# Substitutions in a minibinder against a bacterial DUF4180 protein

The target is a bacterial DUF4180 domain-containing protein: MSENEQPQRITESGGLRVLHVDPAGPPIVSSEDTSDLIGNAWVDNADVIALPVSRLDAEFFRLASGQAGAILQKVANYQLKLAVIGDIGAQLAASGALRDFVWESNRGEHIWFFDETSELGQKLEQRKAVLDAALAAQAARTAGAAG

The starting design is a 63-residue minibinder: NNGYTIEEMLRLFDPEELKIVRKFLEEGLAEGKEGEEEVIRNLERIIRAFFDLYVLPEIRAAQ

Here is the predicted structure of the unmutated complex.
């Protein structure tokens, strides 16, 4: 790869801008690490942070450690969406609480856990399709009911 | 701070959310790596984050 030609850091899916965090680098653990992550998202006008599992300490997946809570609290405060990307099968096998948390999170609009980045893209495109269909259906009902 | 106490937030969680909270507490205490007080503080952080993301917006939209 040439020195100044890198894979695209920002992509767009479902009308949302996704910041793809570099999988190489130290774990994001401290409050400063999280603030830096948020700042990079802000500078790039990102709506979604795609964060590889390789950038998370094993303690993130041990919910009692407090690391997940600390990161999620900042993500919530700045109204960003977070997608954790990578295989967490071993972590899920070890913790019923994590399994339930991941399940509940994936049903929502803010925090997701996917094996592959393509699953995030699919989720965001599905989200947009559902929103577009709902708006079209509402417009049709309003037009039919307008008197 | 969203203006809700932890007790108030827990009363607004549905049964599946409360199940997650219970499992979190049980697993954290069983692991024995943190003291009980620290486990509870870390749990409170998760509760508040989850409430802010998933519960609070629905409450505010209904008002």
């Amino acid at each position: 790869m040439s020195e100044n030609e890198q894979p695209q850091r920002i992509t767009e899916s479902g009308g949302l801008r996704v910041l793809h965090v570099d999988p190489a680098g130290p774990p994001i653990v401290s409050s400063e690490d999280t603030s830096d992550l948020i700042g990079n998202a802000w500078v790039d006008n990102a709506d979604v942070i795609a964060l590889p599992v390789s950038r998370l300490d094993a303690e993130f997946f041990r919910l009692a450690s407090g690391q997940a809570g600390a990161i999620l609290q900042k993500v919530a405060n700045y109204q960003l969406k977070l997608a954790v990307i990578g295989d967490i099968g071993a972590q899920l096998a070890a913790s019923g609480a994590l399994r339930d948390f991941v399940w509940e999170s994936n049903r929502g609009e803010h925090i997701w856990f996917f094996d592959e980045t393509s699953e995030l893209g699919q989720k965001l495109e599905q989200r947009k399709a559902v929103l577009d269909a709902a708006l079209a259906a509402q417009a049709a009902r309003t037009a039919g009911a307008a008197g | 701070n969203n203006g809700y106490t932890i007790e108030e937030m827990l009363r607004l969680f549905d049964p599946e959310e409360l199940k997650i909270v219970r499992k979190f507490l049980e697993e954290g205490l069983a692991e024995g790596k943190e003291g009980e007080e620290e486990v509870i503080r870390n749990l409170e952080r998760i509760i508040r984050a989850f409430f802010d993301l998933y519960v609070l917006p629905e409450i505010r939209a209904a008002q």

The site on the target is mostly helical. It includes nonpolar L63, L72 and F101, charged E59, R62, D100 and E104, and a loop and strand carrying H110 and I111. The binder faces it with helices 2 and 3 and the loop between them. The structures and binding effects below may be plausible, but all are computed and none is measured.

Each mutant is made from the current lead, the best design up to that point.

## 1. Y54->L

What happens when Y54, in binder helix 3, becomes leucine?

Predicted binding is essentially unchanged. The tyrosine lies against target G108 and H110 and hydrogen-bonds to the I111 backbone, whereas leucine only grazes target F101. Binder L53 also loses its hydrogen bond to H110 and its contact with I111. The contacts do not explain why these losses cost so little. The starting design remains the current lead.

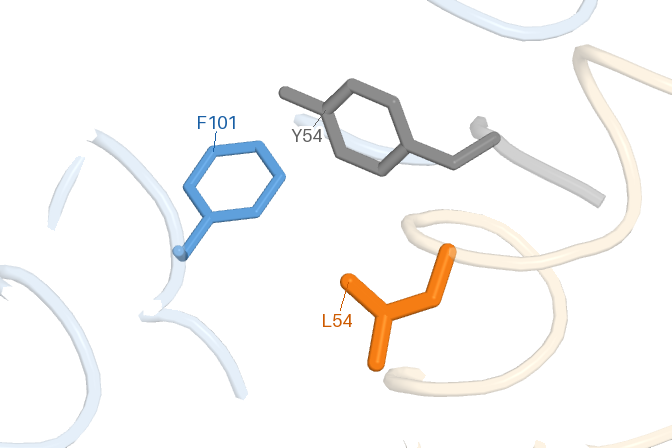
Y54->L near target F101, with the old binder laid onto the new pose, the old side chain gray, the new one orange and the target's residues blue. The close-ups each come from a single predicted structure, whose polar contacts are dashed; some don't hold up in repeat predictions, and the text doesn't count them.

## 2. L53->V

How does valine fare in place of the neighboring L53?

The modelled interaction gets weaker, and the substitution is dropped. Leucine reaches target A76, H110 and I111. Valine keeps the backbone hydrogen bond to H110 but touches only that residue, probably because it is too short to span the patch.

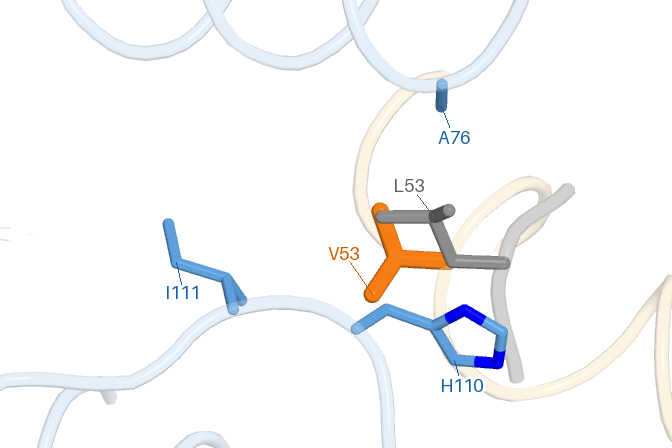
L53->V beside target A76, H110 and I111.

## 3. R45->Q

What follows from replacing R45, in helix 3, with glutamine?

Predicted binding is improved. Both side chains rest against target G69 and A70, but glutamine also meets Q73 and hydrogen-bonds to it. A neutral amide may suit this uncharged stretch of helix better than a long, positive side chain. This mutant becomes the current lead.

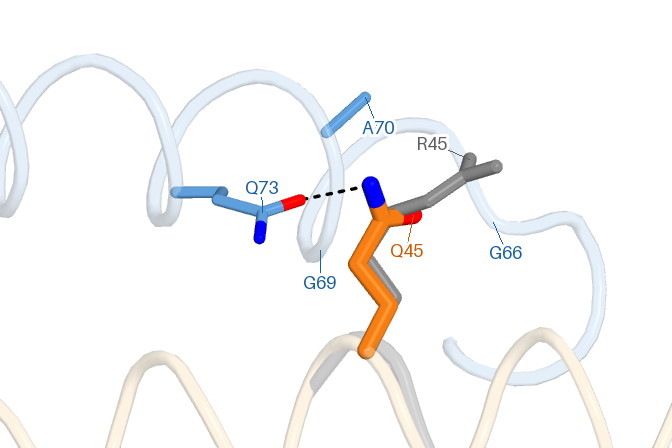
R45->Q with target G66, G69, A70 and Q73.

## 4. K33->H and E34->I

What if the binder loop takes histidine at 33 and isoleucine at 34?

The mutant is far inferior by the score and is set aside. K33 lies against target R62 despite their shared charge, while E34, near target E59, forms a salt bridge with R62. Neither replacement keeps a lasting contact. The binder also shifts, and its I20 loses target D100 and F101. The missing salt bridge is a plausible cause, but the pair does not separate the two substitutions.

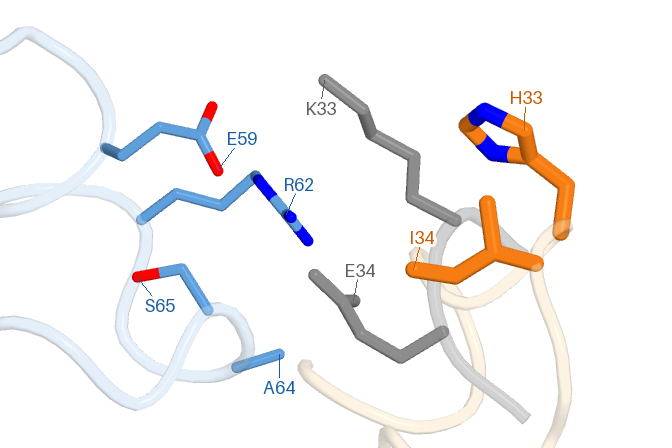
K33->H and E34->I near target E59, R62, A64 and S65.

## 5. Q45->E

Does it matter whether binder position 45 holds glutamine or glutamate?

Predicted binding is greatly reduced with glutamate, so Q45 stays. E45 touches only target G69, giving up A70 and the hydrogen bond to Q73. Binder F24 also trades target A64 for A97 and F101. The two side chains are nearly the same shape, which points to the negative charge, perhaps through the cost of shielding it from water.

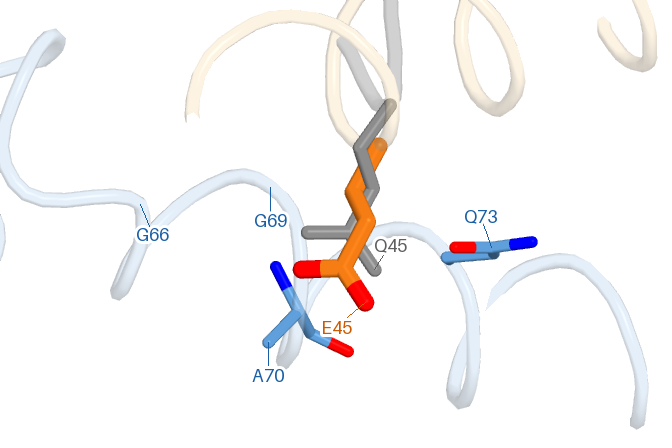
Q45->E alongside target G66, G69, A70 and Q73.

## 6. E31->Q and Y54->S

What comes of pairing glutamine at 31, in helix 2, with serine at 54?

The modelled interaction gets much weaker, and neither substitution is kept. In the current lead, E31 forms a salt bridge with target R62, and Y54 meets target G108, H110 and I111. The mutant cannot be placed reliably, so its contacts are unknown. Losing the charge, the large side chain or both could be responsible.

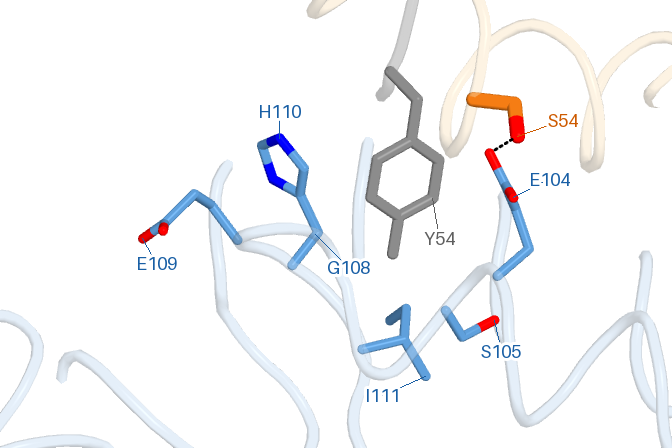
Y54->S with target E104, S105, G108, H110 and I111.

## 7. K19->M and L53->A

How does the binder respond to methionine at 19, in helix 2, together with alanine at 53?

Predicted binding is sharply reduced, and the current lead stands. K19 only brushes target D100, while L53 sits against target A76, H110 and I111. No dependable arrangement emerges for the mutant. Given the valine result, shortening L53 is the likelier cause, although K19->M is not tested alone.

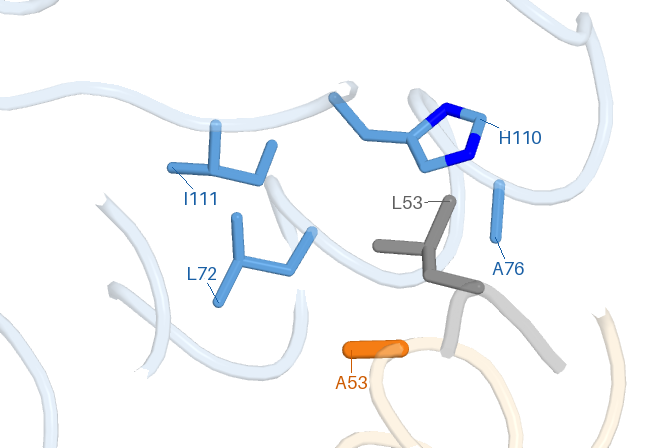
L53->A near target L72, A76, H110 and I111, with the mutant laid onto the earlier design's pose.

## 8. E34->L

What does leucine do at loop position 34 when K33 is left in place?

This mutant is far inferior by the score and is discarded. The salt bridge to target R62 disappears, leaving leucine in marginal contact with target A64. A new contact between binder N42 and A64 does not compensate. Pairing with R62 appears to outweigh any repulsion from target E59, which may also account for mutant 4.

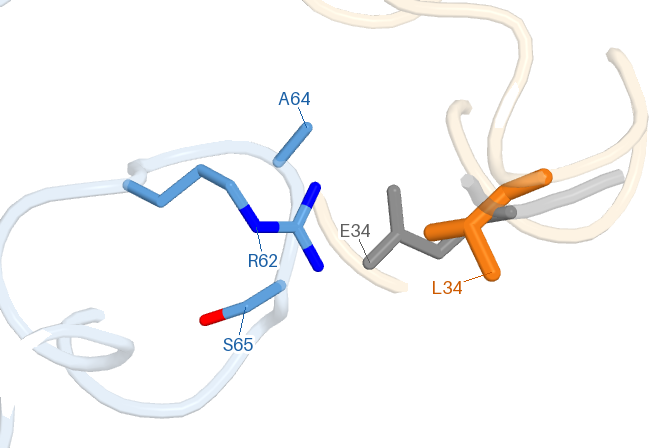
E34->L beside target R62, A64 and S65.

## 9. Y54->F

What is the effect of removing the hydroxyl from binder Y54?

Predicted binding stays about the same, and the current lead keeps tyrosine. Phenylalanine cannot hydrogen-bond to the target I111 backbone, but its ring lies against S105, H110 and I111. Elsewhere, binder I46 loses touch with target L63. As in mutant 1, the tyrosine's hydrogen bond seems dispensable.

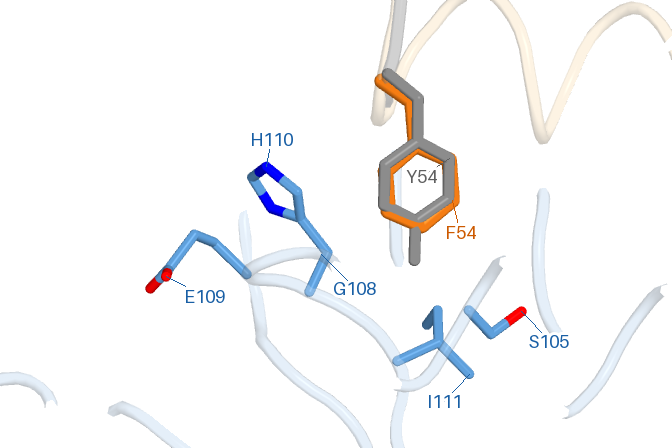
Y54->F among target S105, G108, E109, H110 and I111.

## 10. I46->F

What happens when I46, in helix 3, becomes phenylalanine?

The modelled interaction gets much stronger. Isoleucine touches target L63 and G69, whereas the ring reaches L63, L72 and F101, probably filling the space among these nonpolar residues more completely. Binder K23 also gains target G96, and binder L53 trades target I111 for L72. The current lead now carries Q45 and F46.

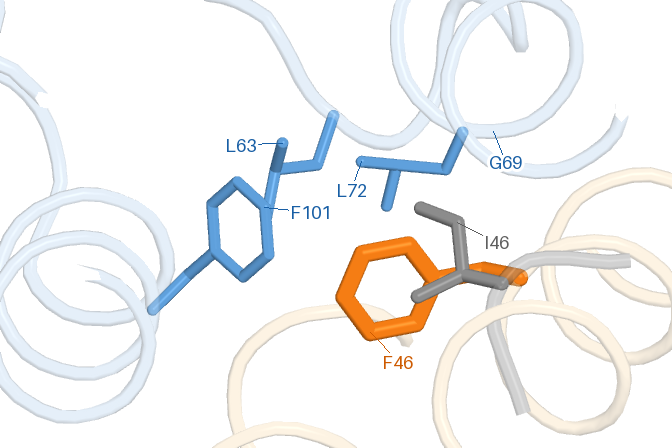
I46->F with target L63, G69, L72 and F101.

## 11. E17->Q

What does neutralizing E17, in helix 2, do?

Predicted binding is practically unchanged, and E17 is retained. The glutamate sits near target E104, another acid, while glutamine makes only glancing contact with it. Any repulsion relieved seems small, perhaps because water already screens the charges.

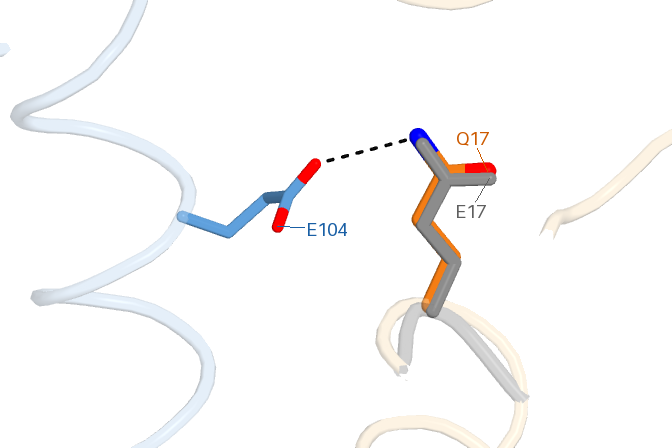
E17->Q next to target E104.

## 12. I20->Y

How does tyrosine compare with isoleucine at position 20 of helix 2?

Predicted binding is greatly reduced, so I20 stays. Isoleucine contacts target D100, F101 and E104, but tyrosine keeps only the two acids. Binder F50 also loses F101, and binder K23 loses target G96. The larger, more polar side chain probably fits poorly here and disturbs the packing around it.

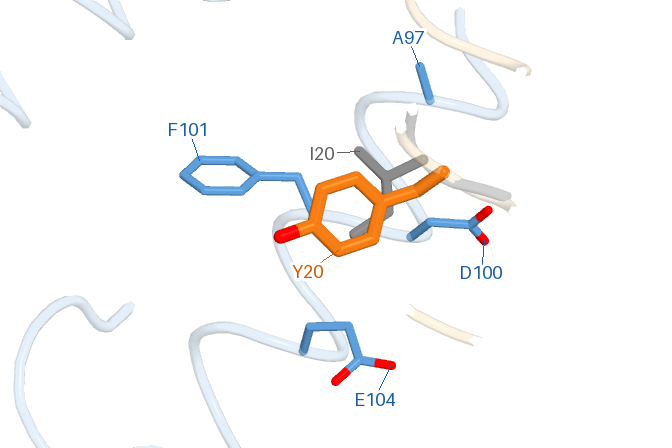
I20->Y with target A97, D100, F101 and E104.

## 13. Q45->E and L53->F

What results when glutamate at binder position 45 comes with phenylalanine at 53?

The mutant is inferior by the score and is not kept. E45 touches target G69 and A70, as does Q45, which in this lead lacks its bond to Q73. F53 retains leucine's contacts with target L72, V75, A76 and H110 and adds I111. Binder A49 gains a backbone hydrogen bond to Q73, while binder F46 loses L72. Mutant 5 casts suspicion on the glutamate, leaving the effect of F53 unresolved.

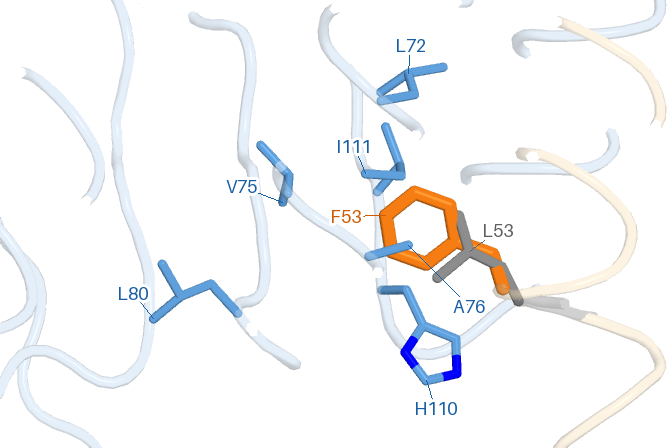
L53->F among target L72, V75, A76, L80, H110 and I111.

## 14. E31->K

What if the charge at position 31 of helix 2 is reversed?

The modelled interaction gets weaker, and E31 stays. Glutamate lies against target R62 and forms a salt bridge with it, whereas lysine finds no stable partner. As at position 34, an acid appears to be the better match for this arginine.

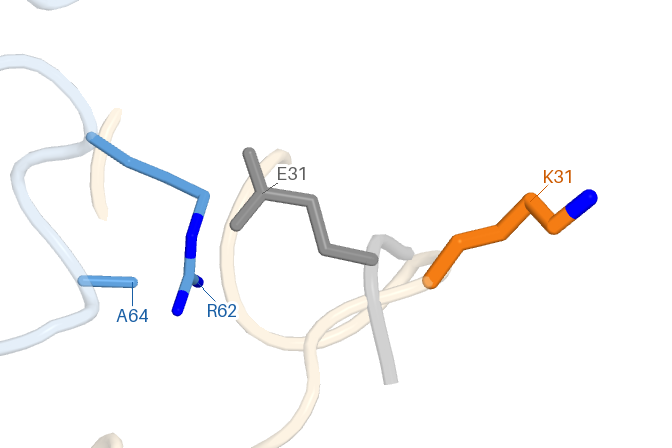
E31->K near target R62 and A64.

## 15. F50->M and Y54->L

How does helix 3 fare with methionine at 50 and leucine at 54?

Predicted binding is improved, and both substitutions join the current lead. M50 keeps phenylalanine's contact with target F101 but not E104. L54 meets target S105 in place of H110 and the I111 backbone. Binder D52 and the A49 backbone gain hydrogen bonds to target Q73, and binder E16 reaches E104, though binder F46 loses target L72.

Smaller side chains may let the helix settle differently. Y54->L alone makes little difference in the starting design, but F50->M is never tested alone, so the credit goes to the pair.

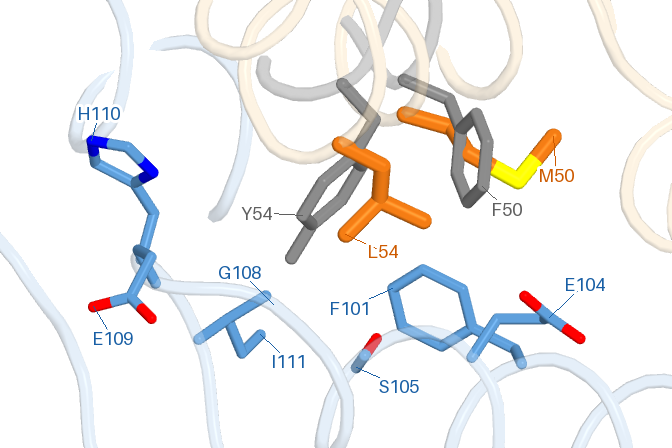
F50->M and Y54->L with target F101, E104, S105, H110 and I111.

## 16. E34->D and Q45->N

What follows from shortening binder residues 34 and 45 by one carbon each?

Predicted binding is roughly unchanged, so the current lead stands. D34 preserves the salt bridge to target R62 and is no longer close to target E59. N45 leaves target G69 and A70 and just skims Q73, while binder L54 loses target S105. Chemical character may matter more than length here, although opposing effects could cancel.

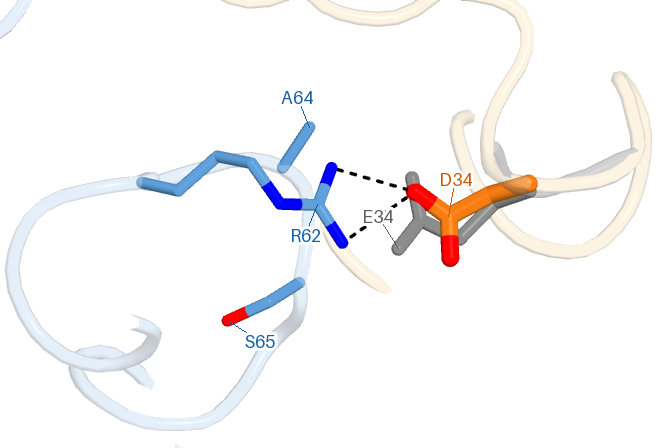
E34->D beside target R62, A64 and S65.

## 17. N1->Q and E16->A

What about glutamine at the binder's N-terminus, with alanine at 16 in helix 2?

The modelled interaction is about as strong as before, and neither substitution is adopted. Residue 1 has no persistent contact in either form. Alanine still touches target E104 without glutamate's negative charge. As in mutant 11, removing an acid near E104 brings no evident gain.

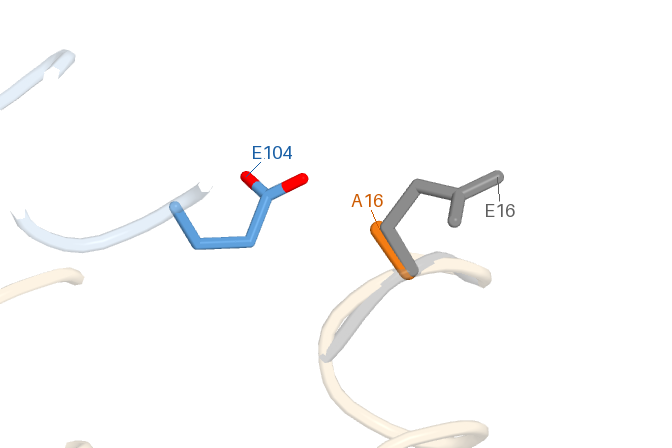
E16->A next to target E104.

## The final design and what the target wants

The best design overall is mutant 15: NNGYTIEEMLRLFDPEELKIVRKFLEEGLAEGKEGEEEVIRNLEQFIRAMFDLLVLPEIRAAQ

It carries R45->Q, I46->F, F50->M and Y54->L. Its predicted binding is greatly improved over the start, and its interface is modelled with confidence.

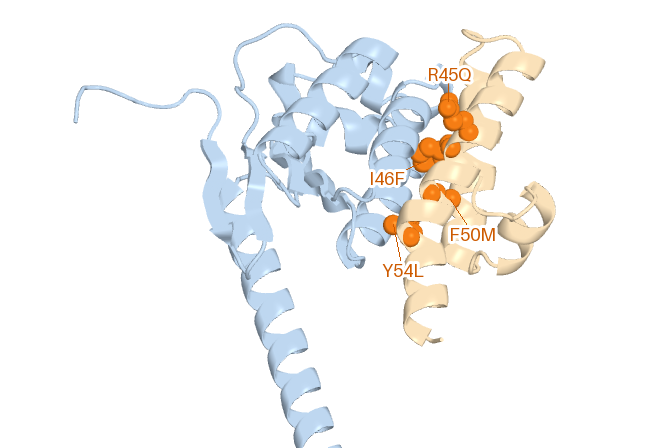
The whole final complex, with the target pale blue, the binder pale orange and the side chains that differ from the start as orange spheres.

The predictions favor a nonpolar center facing target L63, L72 and F101, with phenylalanine at binder position 46, isoleucine at 20 and leucine at 53. Methionine at 50 is favored together with leucine at 54, a position that accepts several large side chains.

Around this center, they favor acids at binder positions 31 and 34 to pair with target R62, and a neutral amide at 45. Binder K23, E27 and N42 supply polar contacts in both the starting and final models, but their importance is untested.

The predictions argue against a nonpolar residue at 34, lysine at 31, glutamate at 45, tyrosine at 20 and a shortened side chain at 53. Removing a single acid near target E104 is expected to make little difference.